Scientist: The target is methylated-DNA--[protein]-cysteine S-methyltransferase, a DNA repair protein: MKNLKMKGTEFQKKVWKEILLIPYGETRTYSEIALAIGNPAAIRAVANACGKNNIAIFIPCHRVVGKNNIGGYKWGLEKKIWLIELEKKVSKTHIQ

The starting minibinder is: SSEVERRADRLVDAAEKYEKDPSDKNFKKFLKELKSFIKALLKYGVDLNMAFTLRSPYELAKDDDDKEFRKEFVEDVIEFLN

Predicted structure:
Amino acid sequence: MKNLKMKGTEFQKKVWKEILLIPYGETRTYSEIALAIGNPAAIRAVANACGKNNIAIFIPCHRVVGKNNIGGYKWGLEKKIWLIELEKKVSKTHIQ
Amino acid sequence: SSEVERRADRLVDAAEKYEKDPSDKNFKKFLKELKSFIKALLKYGVDLNMAFTLRSPYELAKDDDDKEFRKEFVEDVIEFLN
């Protein structure tokens, strides 16, 4: 993984690094990210970190969703849904 | 290696031109080169992970005319390729 420019708190960087590990065509929940960074109670803070303007463009925050909802996205829910579905279709065509 | 390398060189040149002169025209030229680079990666199978990593950001960038976003996007592409 190339060294992307990440400006943020240590917590935000932990969240973004974990999001970078999500494979193309897959999603994780906010609670799964919170657990993976060692702070399972920080689900809302994880969601806030996903929405911050200082996320580098190549951090795939569209791949993080709620258990029962799509969650928010910096550029709108329509783009989030579109990106998730695009990646799933492409992933199925090209094998994991 | 020659077609993908040529497309990467053209993409970097377009990115640098945009950084020196951030016009809509230069951004659209940069996006055209990015699309061509992604297509070359897919066609030759050289780096499918890179192609898929760039594809989603490309789709976000083609409909965004915000100058701050465009500046950050171009900078991130250059860093990603280096």
């Amino acid at each position: 993984m190339k060294n992307l420019k990440m400006k943020g708190t240590e917590f935000q960087k932990k969240v973004w690094k974990e999001i970078l590990l999500i494979p193309y065509g897959e999603t994780r929940t906010y609670s799964e990210i919170a657990l993976a960074i060692g702070n399972p109670a920080a689900i809302r803070a994880v969601a806030n970190a996903c929405g911050k303007n200082n996320i580098a463009i190549f951090i795939p925050c569209h791949r993080v969703v709620g258990k029962n909802n799509i969650g928010g996205y910096k550029w709108g829910l329509e783009k989030k849904i579109w990106l998730i579905e695009l990646e799933k279709k492409v992933s199925k065509t090209h094998i994991q | 290696s020659s077609e993908v390398e040529r497309r990467a060189d053209r993409l970097v040149d377009a990115a640098e031109k945009y950084e020196k002169d951030p016009s809509d025209k230069n951004f659209k030229k940069f996006l055209k080169e990015l699309k061509s680079f992604i297509k070359a990666l897919l066609k030759y199978g050289v780096d499918l992970n890179m192609a898929f990593t760039l594809r989603s950001p490309y789709e976000l960038a083609k409909d965004d005319d915000d100058k701050e976003f465009r500046k950050e996007f171009v900078e991130d592409v250059i860093e990603f390729l280096n």

Where do they meet?

Colleague: The binder's third and fourth helices cover the target's loop residues Ile57, Phe58 and Trp75, and a helix bearing Lys79, Trp82, Leu83 and Glu87. These structures and outcomes come from a prediction model, so real binding may differ.

Scientist: The first trial is Phe52→Leu + Phe73→Ile. Binder Phe52 rests against target Tyr24 and His94, and Phe73 against target Ile57. Would these substitutions likely compromise the hold?

Colleague: Unlikely; the hold is predicted to tighten, making this the baseline. Leu52 keeps only Tyr24, while Ile73 meets target Trp75. Smaller hydrophobic side chains may fit more comfortably, though neither can be credited alone.

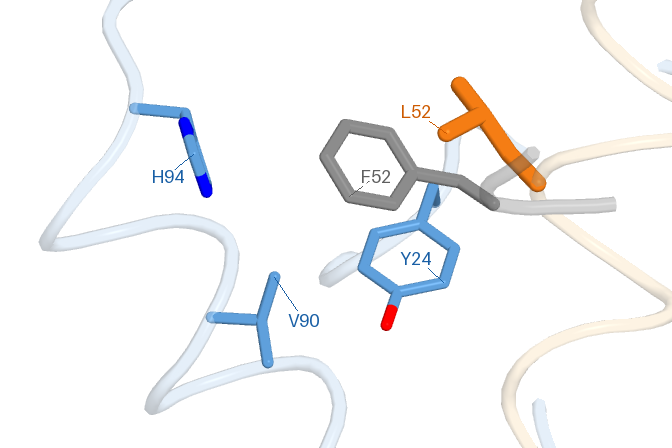
Phe52→Leu near Tyr24, Val90 and His94, with the old side chain gray, the new one orange and target residues blue. These views use one predicted model apiece and draw its polar contacts as dashes; the text follows the consensus of the predictions, so the two can differ.

Scientist: Binder Leu54 lies against target Ile57 and Phe58, and Glu79 against Ile55. Would Leu54→His + Glu79→Lys strengthen the grip?

Colleague: No, the predicted grip weakens, so the baseline stays. The model cannot place this variant reliably, leaving its contacts unknown. Polar histidine may suit that hydrophobic patch poorly, but the charge reversal could also matter.

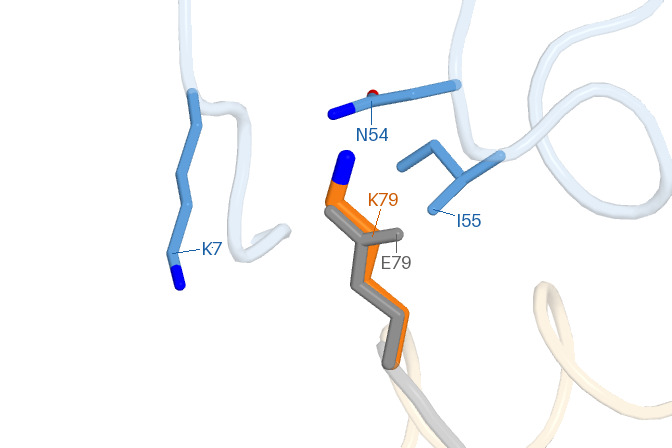
Glu79→Lys, laid onto the earlier design's pose, near target Lys7, Asn54 and Ile55.

Scientist: Binder Asp76 touches target Ile55 and Ile57, hydrogen-bonds to the backbone of Ala56 and Ile57, and forms a salt bridge with Lys74. Is binding lost with Asp76→Gly?

Colleague: No, predicted binding is roughly preserved, and the baseline keeps aspartate. Glycine only grazes the loop. Perhaps those polar bonds just repay the cost of stripping water from a charged group.

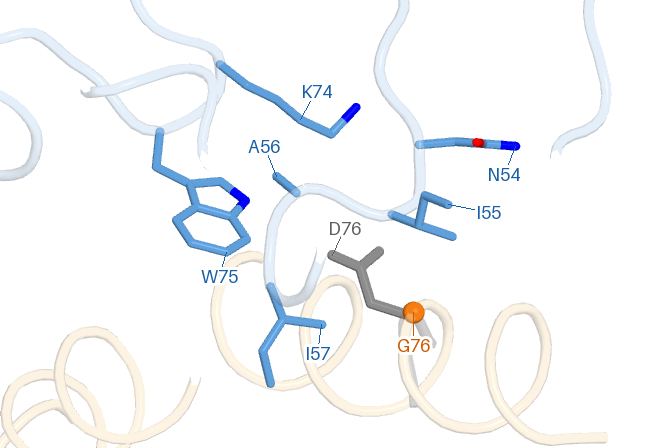
Asp76→Gly beside target Ile55, Ala56, Ile57 and Lys74.

Scientist: Binder Glu72 leans on target Trp75 and hydrogen-bonds to it, while Glu79 touches Ile55. Suppose Glu72→Asp + Glu79→Asn were present. Would this be a poorer binder?

Colleague: No, a better one in the prediction, and both join the baseline. Asp72 keeps the Trp75 contacts and adds target Lys74, while Asn79 merely brushes Asn54 and Ile55. A shorter acid may hold its bond with less lost flexibility, though shedding the other charge could equally help.

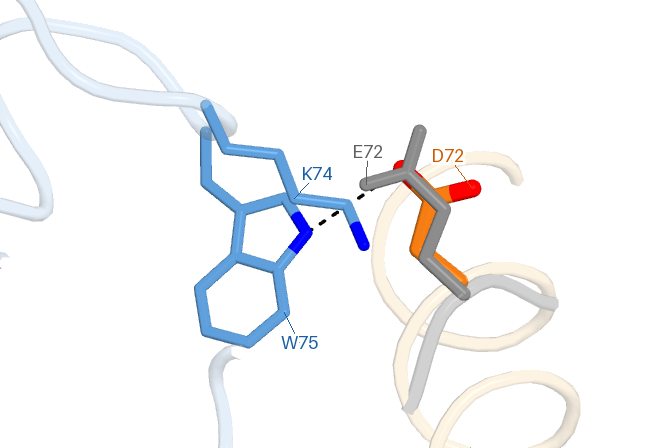
Glu72→Asp beside target Lys74 and Trp75.

Scientist: Binder Ala8 has no lasting target contact, and Met50 touches target Phe58. Would Ala8→Val + Met50→Tyr likely compromise the hold?

Colleague: Yes, the model expects a looser hold, so neither stays. Val8 remains out of contact, and Tyr50 still meets Phe58. Binder Asn49 gains a hydrogen bond to target Tyr24's backbone, but binder Asp66 loses its salt bridge to target Lys79. The rigid ring may shift the fit.

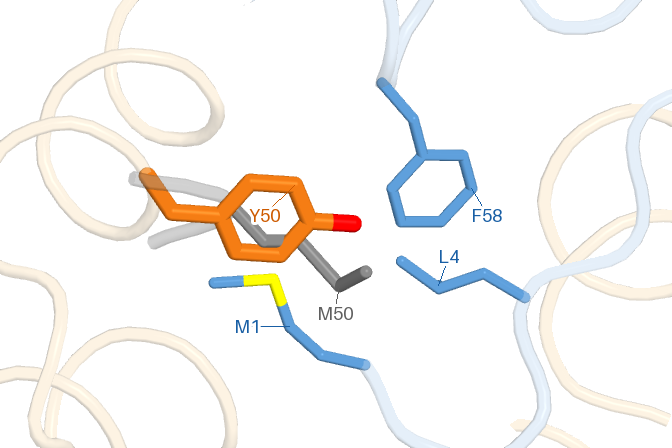
Met50→Tyr near target Met1, Leu4 and Phe58.

Scientist: Binder Ser56 touches and hydrogen-bonds to target Glu87, and Asp76 still engages the Ile57 loop and Lys74. Would Ser56→Gly + Asp76→Arg strengthen the grip?

Colleague: No, the computed grip weakens, and both are dropped. Gly56 loses the Glu87 bond. Arg76 reaches target Asn53's backbone and lies along Asn54 to Ala56, but brings positive charge near Lys74. Binder Asp66 also loses its salt bridge. Repulsion, the missing serine bond or glycine's helix-loosening tendency could be responsible.

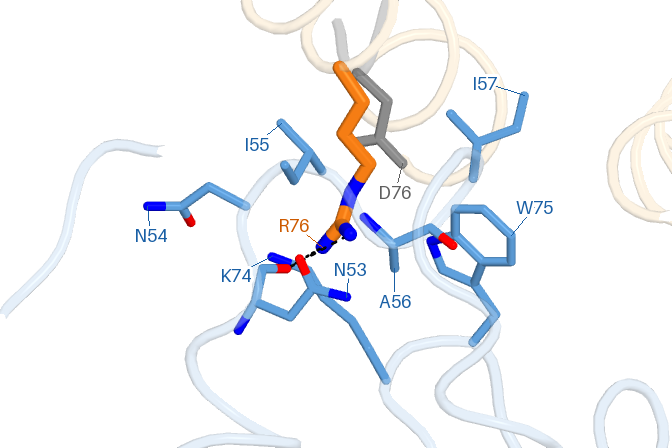
Asp76→Arg near target Asn53, Asn54, Ile55, Ala56 and Lys74.

Scientist: Binder Phe37 makes no consistent target contact, while Glu59 lies against target Trp82 and Leu86. Is binding lost with Phe37→Val + Glu59→Phe?

Colleague: Yes, predicted binding declines sharply, so the baseline stands. Val37 hardly reaches target Met1, and Phe59 only skims Trp82. The ring may fit worse than flexible glutamate, or shrinking Phe37 may undermine the binder's own core.

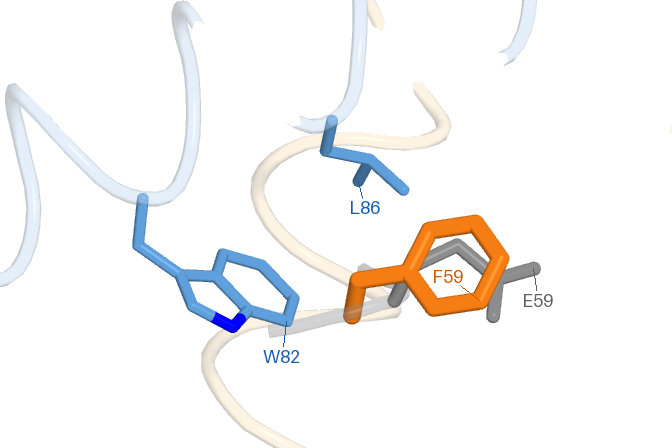
Glu59→Phe near target Trp82 and Leu86.

Scientist: Asp64, in a binder loop, forms a salt bridge with target Lys79. Suppose Asp64→Trp were present. Would this be a poorer binder?

Colleague: Yes, a poorer one by prediction, so aspartate stays. Tryptophan rests against target Glu78 and Lys79, but that contact apparently cannot replace the charge pairing.

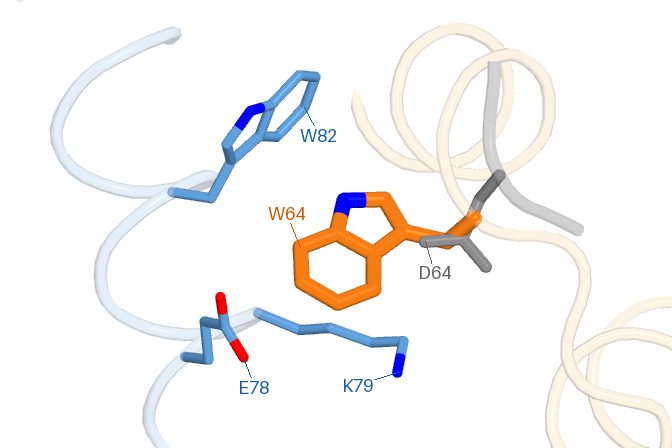
Asp64→Trp near target Glu78, Lys79 and Trp82.

Scientist: Binder Ala8 sits in the first helix, with no regular target partner. Would Ala8→Ile likely compromise the hold?

Colleague: Unlikely; the modelled hold stays about the same, and the baseline is unchanged. Isoleucine finds no partner either. That tolerance points toward Met50→Tyr as the earlier problem, though valine alone is untested.

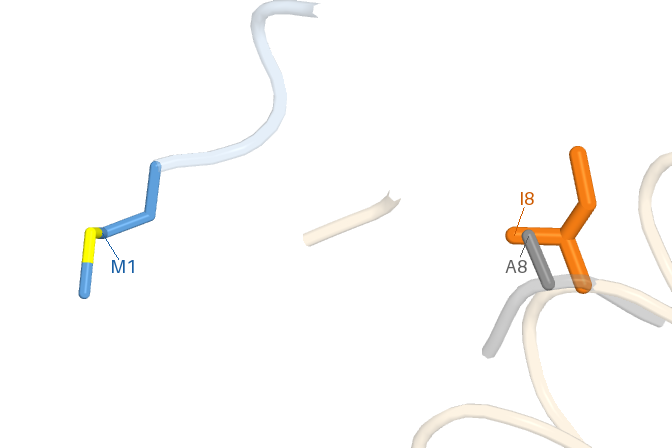
Ala8→Ile, shown with target Met1.

Scientist: Binder Pro57, in the third helix, touches target Ile57. Would Pro57→Phe strengthen the grip?

Colleague: Yes, it greatly strengthens predicted binding and enters the baseline. The ring nestles among target Ala56, Ile57, His62, Trp75 and Leu83, apparently filling a largely hydrophobic pocket that proline leaves open. Replacing proline may also regularize the helix. Binder Asn49 gains a hydrogen bond to target Arg63, while the binder's contacts with target Pro60 and Lys74 lapse.

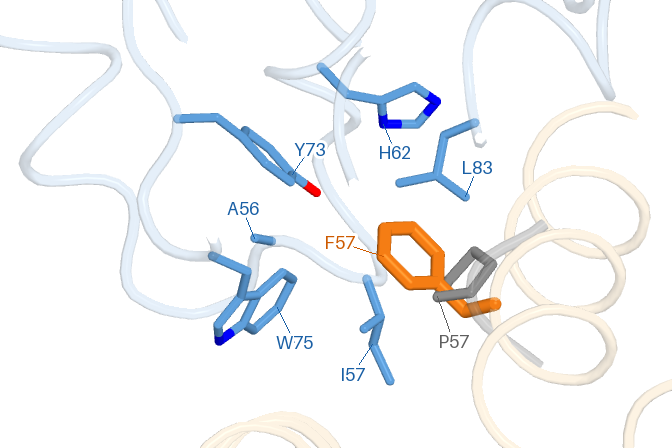
Pro57→Phe among target Ala56, Ile57, His62, Tyr73, Trp75 and Leu83.

Scientist: Neither Leu11 nor Leu41 of the binder reliably touches the target. Is binding lost with Leu11→Phe + Leu41→Met?

Colleague: No, it's expected to be preserved, and the baseline keeps both leucines. Phe11 stays out of contact, Met41 reaches target Met1, and binder Asn82's backbone bonds to target Lys5. Contacts at this probably mobile end of the target seem to add little.

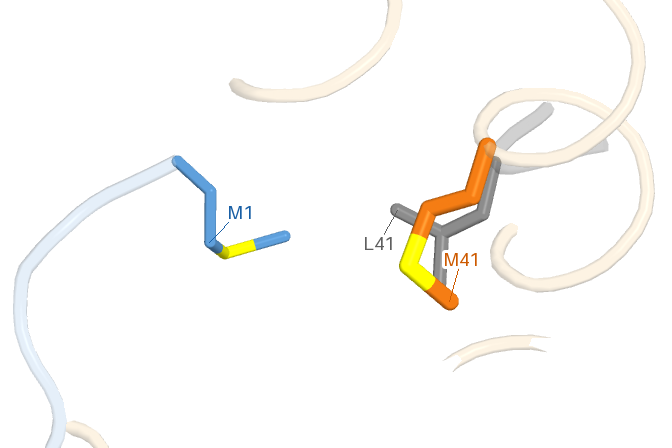
Leu41→Met beside target Met1.

Scientist: Binder Ser56 now hydrogen-bonds to target Tyr24 and Glu87, and Asp72 to Trp75. Suppose Ser56→Asp + Asp72→Pro were present. Would this be a poorer binder?

Colleague: Yes, a far poorer one in the model, so neither stays. Asp56 keeps the Tyr24 bond but puts negative charge beside Glu87. Pro72 touches Trp75 without bonding to it and may distort the fourth helix. Binder Asp64's salt bridge also goes, and Phe57 and Leu60 lose some packing. Either substitution could drive the decline.

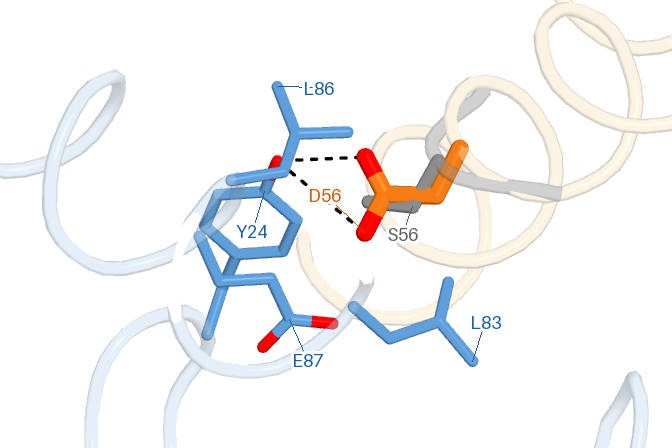
Ser56→Asp near target Tyr24, Leu83, Leu86 and Glu87.

Scientist: Binder Leu52 rests against target Tyr24. Would Leu52→Tyr likely compromise the hold?

Colleague: Unlikely; the predicted hold is about the same, and leucine remains. Tyrosine meets the same partner, suggesting room for either shape. It also hints that Phe73→Ile matters more in the first trial, without proving it.

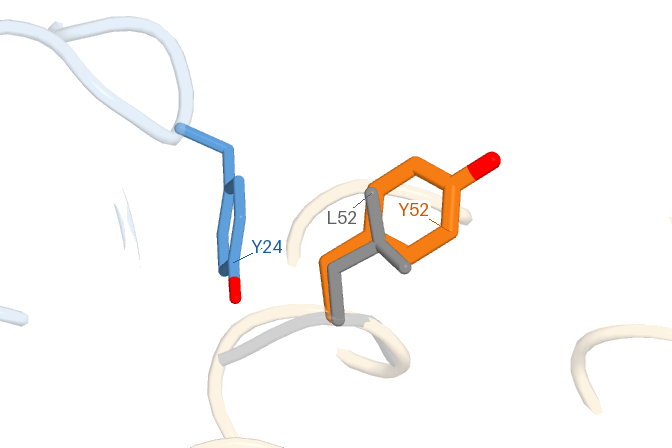
Leu52→Tyr beside target Tyr24.

Scientist: Binder Phe57 occupies the pocket by target His62 and Trp75, and Phe80 covers target Leu4, Ile55 and Phe58. Would Phe57→Tyr + Phe80→Ala strengthen the grip?

Colleague: No, predicted binding stays roughly where it is, as does the baseline. Tyr57 keeps the pocket contacts and hydrogen-bonds to target His62 and Tyr73. Ala80 retains Ile55 and Phe58 and forms a backbone bond with target Lys5, while binder Met50 picks up Leu4. Both may be neutral, or a gain may offset a loss.

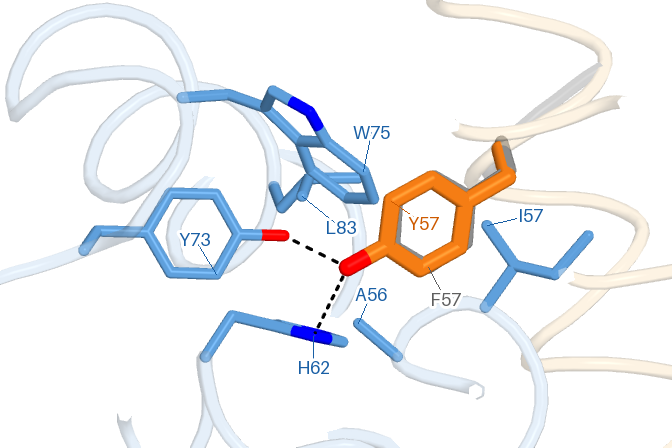
Phe57→Tyr with Phe80→Ala present, showing position 57 among target Ala56, Ile57, His62, Tyr73, Trp75 and Leu83.

Scientist: With binder Phe57 in that pocket and Phe69 against target Trp75 and Lys79, is binding lost with Phe57→Tyr + Phe69→Tyr?

Colleague: Yes, computed binding falls steeply, and both phenylalanines stay. Tyr57 makes the same hydrogen bonds but loses target Ala56, while Tyr69 keeps its predecessor's partners. These contacts hardly explain such a drop. Tyr57 is tolerated alongside Ala80, so I suspect the hydroxyl at 69, perhaps buried without a partner, or the combination.

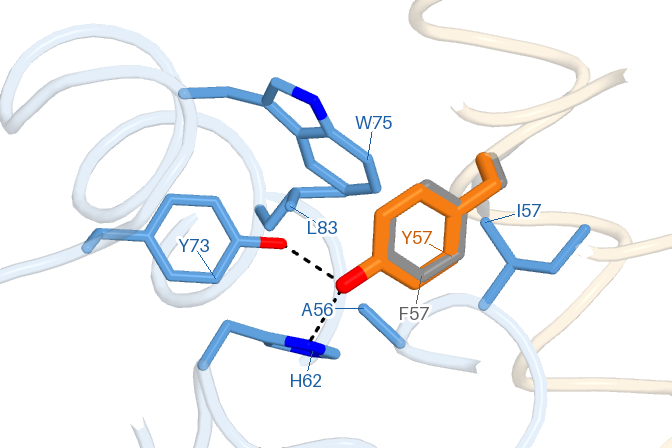
Phe57→Tyr with Phe69→Tyr present, showing position 57 among target Ala56, Ile57, His62, Tyr73, Trp75 and Leu83.

Scientist: Binder Leu60 sits against target Lys79, Trp82 and Leu83. Suppose Leu60→Phe were present. Would this be a poorer binder?

Colleague: Yes, it's predicted to be poorer, so leucine stays. The ring keeps Lys79 and Trp82 but loses Leu83, and binder Asp64's salt bridge disappears, although binder Asn82 gains a backbone bond to target Lys5. Phenylalanine is probably too bulky to seat as closely.

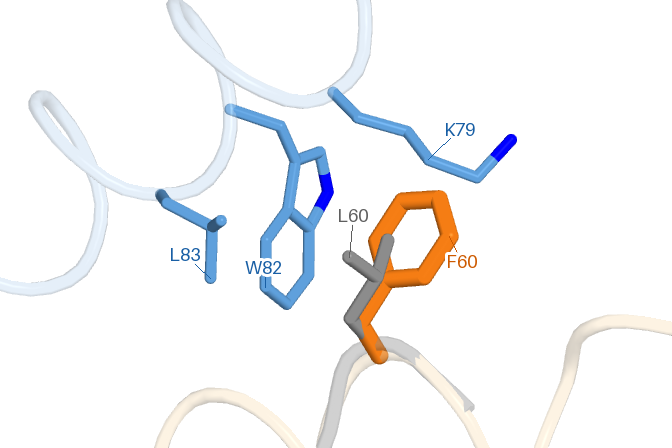
Leu60→Phe near target Lys79, Trp82 and Leu83.

Scientist: Which design comes out best overall?

Colleague: The one carrying Phe52→Leu + Pro57→Phe + Glu72→Asp + Phe73→Ile + Glu79→Asn. It is predicted to bind far better than the start, with a confidently modelled interface: SSEVERRADRLVDAAEKYEKDPSDKNFKKFLKELKSFIKALLKYGVDLNMALTLRSFYELAKDDDDKEFRKDIVEDVINFLN

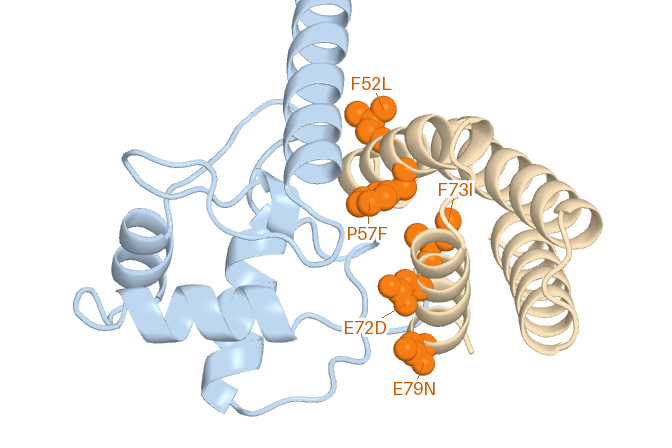
The final complex, with the target pale blue, the binder pale orange and side chains that differ from the start as orange spheres.

Scientist: So what does this target want from a binder?

Colleague: Most clearly, the predictions favor an aromatic ring at binder position 57, in the pocket lined by target Ile57, His62, Trp75 and Leu83. Around it they favor leucine at 60 and, on evidence from paired substitutions, Met50, Leu54, Phe69 and Ile73 against the target's nonpolar surfaces.

The favored polar contacts are an acid at binder position 64 for target Lys79 and, less certainly, serine at 56 for target Glu87 and aspartate at 72 for target Trp75. Binder positions 8 and 52 tolerate some variation, and Asp76 seems dispensable in the early design despite its bonds.

The predictions argue against bulky rings at 60 and 64. From paired substitutions, they also caution against rings at 50 and 59, a hydroxyl at 69, proline at 72, shrinking Phe37, and placing like charges beside target Glu87 or Lys74.